Engineer: The target is a DUF2007 domain-containing protein from Flavobacteriales: MKKQVFLFKGSFIETKRLEFELNSNNINPIIVNNKRSALLSGFGYNPNENIIIYVFEDQLEKSKTILQSLTI

The starting nanobody, numbered sequentially along its chain, is: QVQLVESGGGLVQAGGSLRLSCAASGSISSFTDVGWYRQAPGKQRELVAVIRRSGNTYYADSVEGRSTISSDNAKNTVYLQLSSLKPEDTAVYYCNAFKFGALGSGDSKEYWGQGTQVTVSS

Folding the sequences together gives this model.
């Protein structure tokens, strides 16, 4: 039975990039958006947007390594 | 503040090729990734290709095998070579650069160019 564990909380643009990189490594994260809105754009910078990414616990260490590689 | 300027678009016959350029006003080696997106009339903007700082690349299925993304860090320029062009490739092509900030800092940055039109005639 696989648990979902916290990986990352950030802006829309940060989470879109992290999701893309995780998918490229065969990791399909669970993304929680507190507000769903057609008004949210992929074009702009929105510092007040808080999106949470979870992964399954058996993917956590690899996911952390991927995240660290993005911040260097 | 970084500015991105696209060039190389235009009118081309189906089966032809174009090379798009994205010149940055700052060092492109500092970005997490630089890439190309496109938006056709009446459609949502879609990813075309990305080159990461590591040199790794990604291509959308719609252009895989017909495109090459590359960078010239000395010129602060990213290129998208498109070949075997189809009318379906008609769109405005946008350059995008993204830099992840430190975790929890809120310093992540995203930049967009103004776009260059590619029109493929049959």
């Amino acid at each position: 039975m696989k648990k979902q564990v916290f990986l990352f909380k950030g802006s829309f643009i940060e989470t879109k990039r992290l999701e893309f990189e995780l998918n490229s490594n065969n990791i399909n994260p669970i993304i929680v958006n507190n507000k769903r809105s057609a008004l949210l754009s992929g074009f702009g910078y929105n510092p007040n947007e808080n999106i949470i990414i979870y992964v399954f616990e058996d993917q956590l260490e690899k996911s952390k390594t991927i995240l660290q590689s993005l911040t260097i | 503040q970084v500015q991105l300027v696209e060039s190389g678009g235009g009118l081309v016959q189906a089966g032809g090729s174009l090379r798009l350029s994205c010149a940055a006003s700052g060092s492109i080696s500092s970005f997490t990734d630089v890439g190309w997106y496109r938006q056709a009339p009446g459609k949502q903007r879609e990813l075309v290709a990305v080159i990461r700082r590591s040199g790794n690349t990604y291509y959308a299925d719609s252009v895989e095998g017909r495109s090459t993304i590359s960078s010239d860090n000395a010129k602060n320029t990213v290129y998208l070579q498109l070949s075997s062009l189809k009318p379906e490739d008609t769109a405005v092509y946008y350059c995008n650069a993204f830099k992840f900030g430190a975790l929890g800092s809120g310093d992540s940055k995203e930049y967009w160019g103004q776009g260059t039109q590619v029109t493929v005639s049959s």

Analyst: All structures and outcomes here are computed predictions, not measurements.

Engineer: The first trial is D33->L, in the binder's CDR1. Is it likely to hurt the interaction?

Analyst: The starting design has no reliable pose, so D33's partners are unknown. Yes, predicted binding worsens, and the start remains the incumbent. The variant cannot be placed reliably either, so contacts offer no explanation.

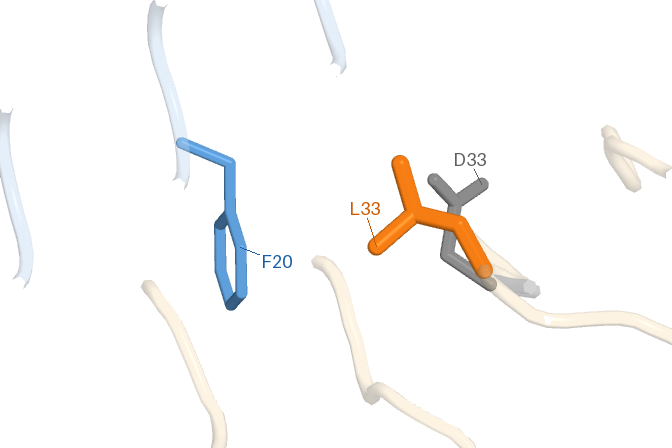
D33->L near target F20, with the old binder overlaid on the new pose; old side chains are gray, new ones orange and target residues blue. In every panel, a dashed line is a polar contact in that particular model; the description keeps to bonds found in a majority of the models.

Engineer: Does L103->F/E110->D, in CDR3, gain affinity?

Analyst: The old contacts are again unknown. No, predicted affinity falls, and both mutations are dropped. The pose stays uncertain, and neither can be blamed alone.

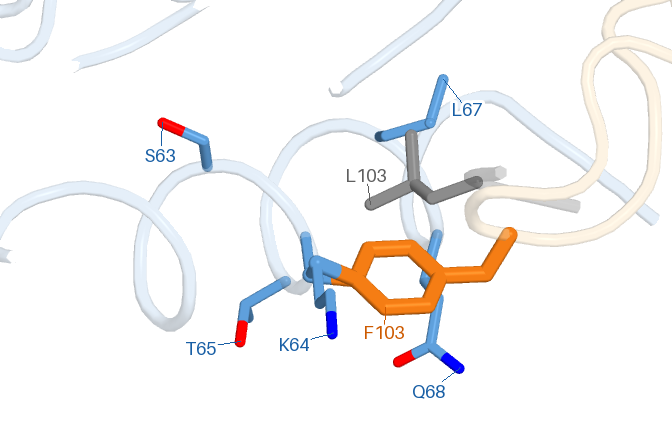
L103->F near target S63, K64, T65, L67 and Q68, with the old binder overlaid on the new pose.

Engineer: Could D107->T, also in CDR3, boost binding?

Analyst: D107 has no assignable partners. Yes, predicted binding improves, and this becomes the incumbent. The binder now has a credible pose, though T107 makes no consistent contact with the target. Removing the charge may affect the loop indirectly.

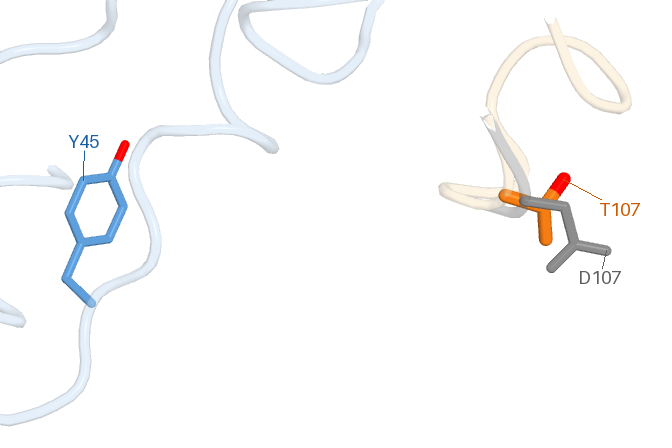
D107->T, shown with target Y45.

Engineer: Give me a call on D33->A/L103->S: keep, cut or indifferent?

Analyst: Binder D33 forms a salt bridge with target R17, close to the like charge of target E21. Binder L103 rests against target F8, L67 and T71. Cut; predicted binding is far worse. The pose becomes uncertain, plausibly because a charge pair and a hydrophobic contact go together.

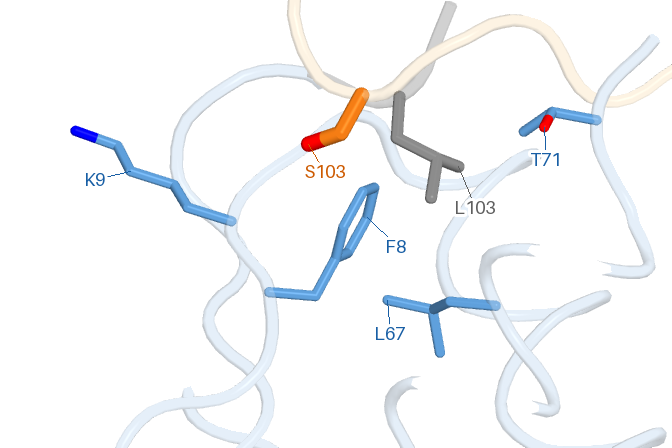
L103->S overlaid on the earlier pose, near target F8, K9, L67 and T71.

Engineer: Would G104->Y in CDR3 harm the interaction?

Analyst: The glycine only grazes target F8, K9 and E14. Yes, it is predicted to hurt, so the incumbent stands. No dependable pose emerges to show why tyrosine fares worse in this sequence.

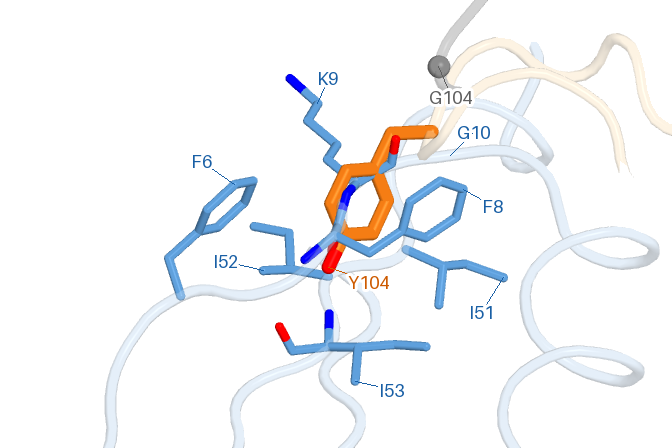
G104->Y overlaid on the earlier pose, near target F6, F8, K9, G10 and I51 to I53.

Engineer: Is L103->F by itself a gain-of-affinity mutation?

Analyst: The leucine lies against target F8, L67 and T71. No, predicted affinity drops sharply, and leucine stays. The variant has no settled placement, which suggests that being hydrophobic is not sufficient here.

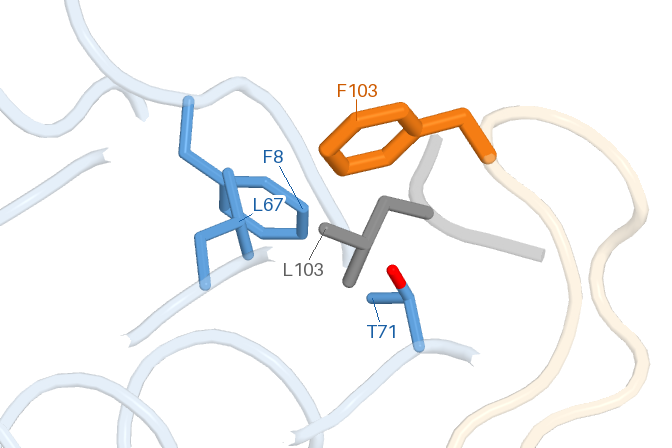
L103->F beside target F8, L67 and T71.

Engineer: Could F100->Y in CDR3 strengthen binding?

Analyst: Binder F100 sits among target E14, R17, L18 and L70. No, modelled binding is much weaker, so it is dropped. The pose is lost; perhaps the added hydroxyl is costly to bury beside the target's leucines.

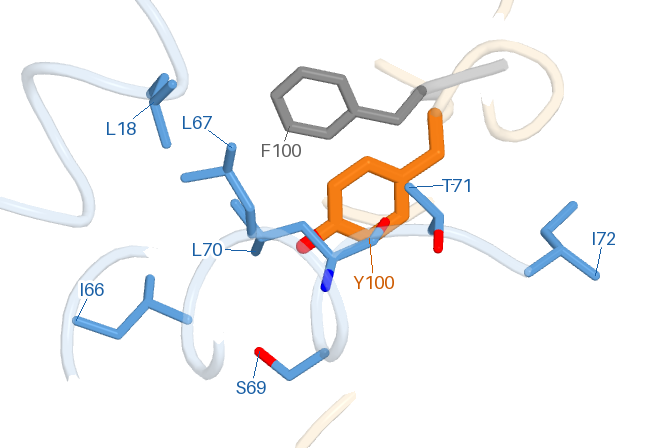
F100->Y overlaid on the earlier pose, near target L18, I66, L67 and S69 to I72.

Engineer: Keep, cut or indifferent on R52->N/G104->Y?

Analyst: Binder R52, in CDR2, lies along target F20 and E21, with a salt bridge to E21 and a hydrogen bond to S24. Binder G104 still skims target F8, K9 and E14. Keep; predicted binding improves, and both join the incumbent.

N52 retains contact with target F20 and E21, hydrogen bonding to the latter, while Y104 leans on target F8. Elsewhere, binder D33, N56 and F98 gain packing against target R17, S24 and E14 respectively, while binder F100 loses it with R17 and binder E110 with I13. Since G104->Y alone hurt, the shorter residue at 52 may let the binder settle so that tyrosine fits. Whether N52 helps alone is unknown.

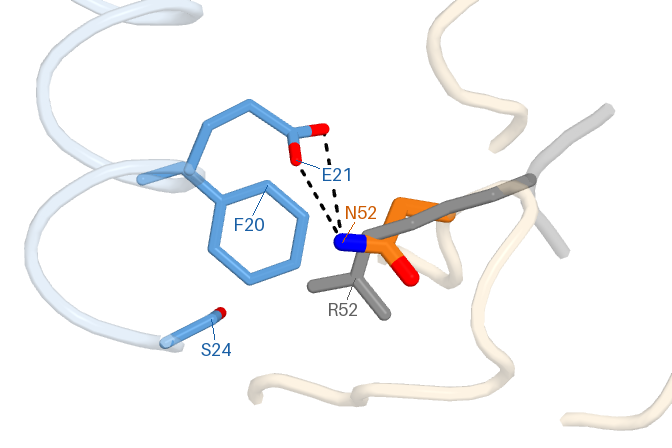
R52->N beside target F20, E21 and S24.

Engineer: Is R53->K/E110->Y likely to hurt?

Analyst: Binder R53, in CDR2, brushes target S69 and L70, and binder E110 forms a salt bridge with target R17. Yes, the predicted loss is large, and neither is retained. The new contacts are uncertain. Tyrosine cannot replace that salt bridge, a plausible cause, though the lysine may contribute.

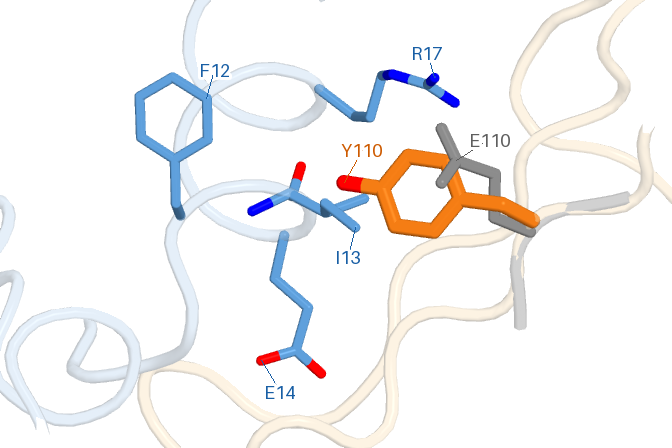
E110->Y overlaid on the earlier pose, near target F12, I13, E14 and R17.

Engineer: Does L103->W raise affinity?

Analyst: The leucine still meets target F8, L67 and T71. No, predicted affinity falls steeply, and the incumbent holds. There is no trustworthy pose, but the binder in its present form may be unable to seat the larger ring.

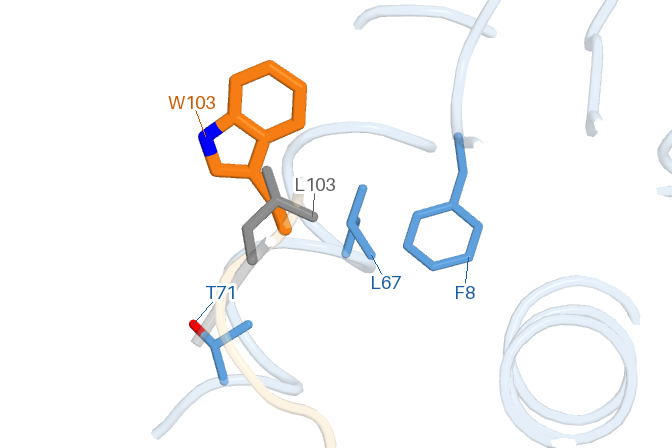
L103->W beside target F8, L67 and T71.

Engineer: Could N52->L/F100->V boost binding?

Analyst: Binder N52 touches target F20 and hydrogen bonds to E21, while binder F100 now contacts target F8, E14, L70 and T71. No, binding is expected to weaken, so both are discarded. The pose changes: L52 touches only target F20, and V100 meets target E21, S69 and L70. Losing a hydrogen bond and a broad aromatic surface may undermine the earlier arrangement.

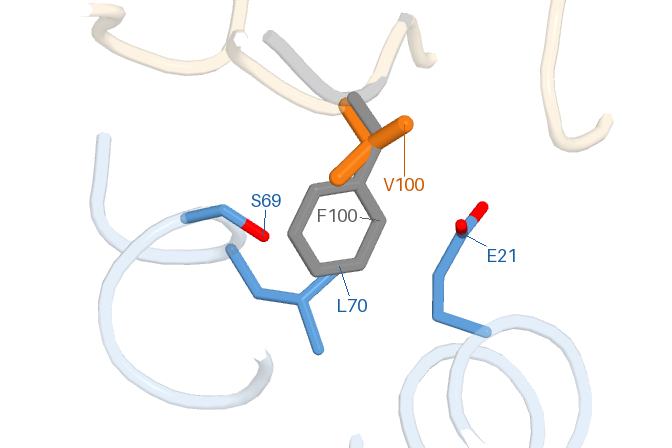
F100->V near target E21, S69 and L70, with the old binder overlaid on the new pose.

Engineer: What is your call on F98->Y/A102->D, both in CDR3?

Analyst: Binder F98 covers target I13, E14 and R17, and binder A102 lightly touches target T71 and I72. Cut; predicted binding worsens greatly. No clear pose remains. Both mutations add polarity near target isoleucines, and either could carry a cost for shedding water.

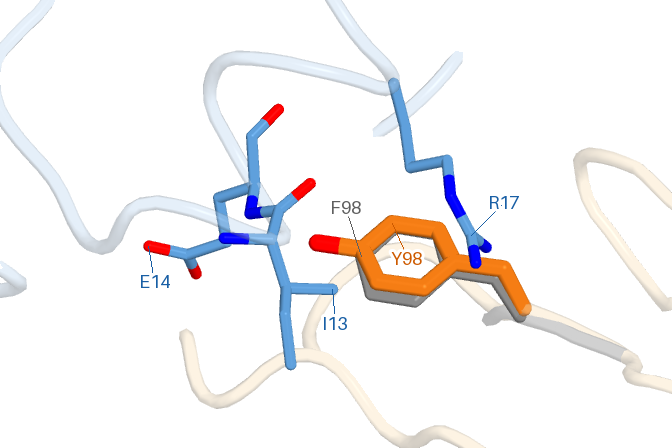
F98->Y overlaid on the earlier pose, near target I13, E14 and R17.

Engineer: Would D33->S/L103->S damage the interaction?

Analyst: Binder D33 presses against target R17 and pairs with its charge, while binder L103 contacts target F8, L67 and T71. Yes, it is predicted to hurt badly, and both are rejected. The binder cannot be placed with confidence. Serine probably replaces neither the charge nor the hydrophobic bulk, though the two effects cannot be separated.

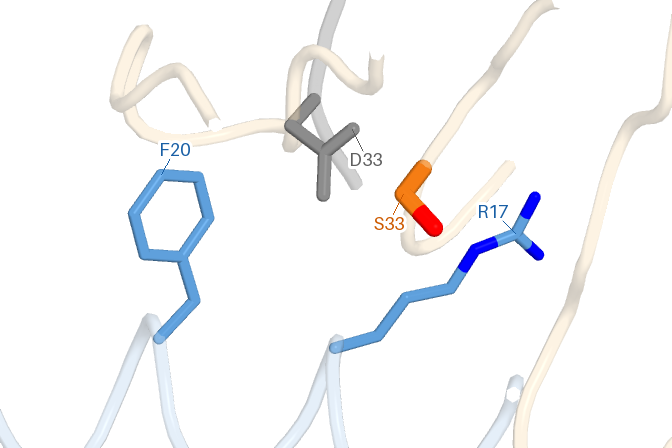
D33->S beside target R17 and F20.

Engineer: Is T32->Y/R53->F a gain in affinity?

Analyst: Binder T32, in CDR1, just reaches target E21 and L70, and binder R53 grazes target S69 and L70. No, predicted affinity is far lower, so the incumbent is unchanged. The pose is unresolved; one or both rings might crowd this edge of the interface.

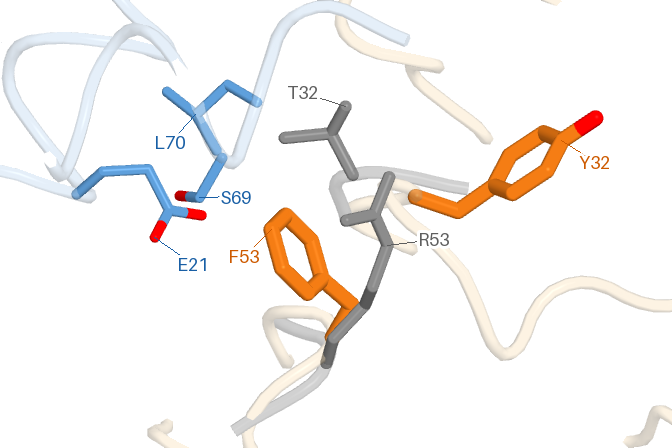
T32->Y/R53->F overlaid on the earlier pose, near target E21, S69 and L70.

Engineer: Could T32->N/S54->R improve binding?

Analyst: Binder T32 has those same light contacts, and S54, in CDR2, has no stable partner on the target. Yes, modelled binding improves, making this the incumbent. N32 hydrogen bonds to the backbone of target L70, while R54 still finds no lasting contact. Binder F100 regains target R17 and leaves F8, and binder E110 regains target I13. The new hydrogen bond is a plausible reason, but neither mutation is tested alone.

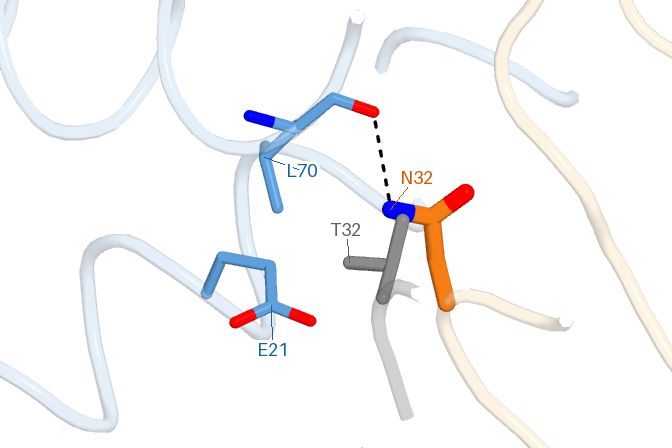
T32->N beside target E21 and L70.

Engineer: Keep, cut or indifferent on L103->W in this incumbent?

Analyst: The leucine again rests on target F8, L67 and T71. Keep; predicted binding improves. W103 holds those contacts, adds target L70 and hydrogen bonds to the backbone of target L67. Binder Y104 gains a hydrogen bond to the backbone of target K9, while binder F100 lets go of target T71. The same mutation fared far worse before T32->N/S54->R, so that pair may position the binder to use tryptophan's broad ring and its NH donor.

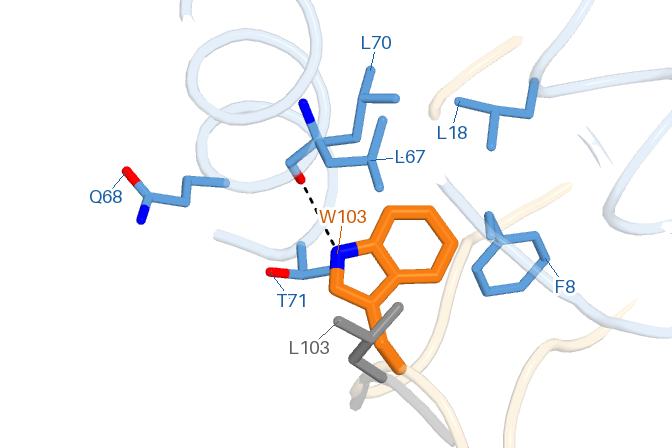
L103->W among target F8, L18, L67, Q68, L70 and T71.

Engineer: Which design is best overall?

Analyst: The one carrying T32->N/R52->N/S54->R/L103->W/G104->Y/D107->T. It is predicted to bind far better than the start, with a confidently modelled interface: QVQLVESGGGLVQAGGSLRLSCAASGSISSFNDVGWYRQAPGKQRELVAVINRRGNTYYADSVEGRSTISSDNAKNTVYLQLSSLKPEDTAVYYCNAFKFGAWYSGTSKEYWGQGTQVTVSS

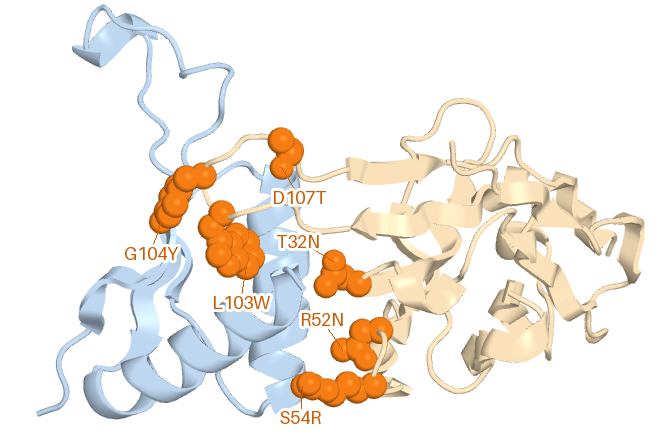
The final complex, with the target pale blue, the binder pale orange and side chains that differ from the start as orange spheres.

Engineer: What does this target want from a binder?

Analyst: The predictions favor acidic and polar partners around target R17: salt bridges from binder D33 and E110, and hydrogen bonds from Y37 and N96. They also favor aromatic cover from CDR3, with F98 over target I13, E14 and R17, F100 reaching target L18 and L70, W103 against target F8, L67, L70 and T71, and Y104 on target F8.

Binder V50, N52 and Y58 gather around target F20, with N52 also hydrogen bonding to target E21. Binder N32, W103 and Y104 add hydrogen bonds to the target's backbone. T107 is favored without any steady contact.

The predictions disfavor tyrosine at binder position 100 and phenylalanine at 103. Judging from paired mutations, they also argue against removing the acids at 33 or 110, shrinking 100 or 103, adding polarity at 98 and 102, or putting rings at 32 and 53. They favor Y104 and W103 only in context: the first with N52, the second once N32 and R54 are present.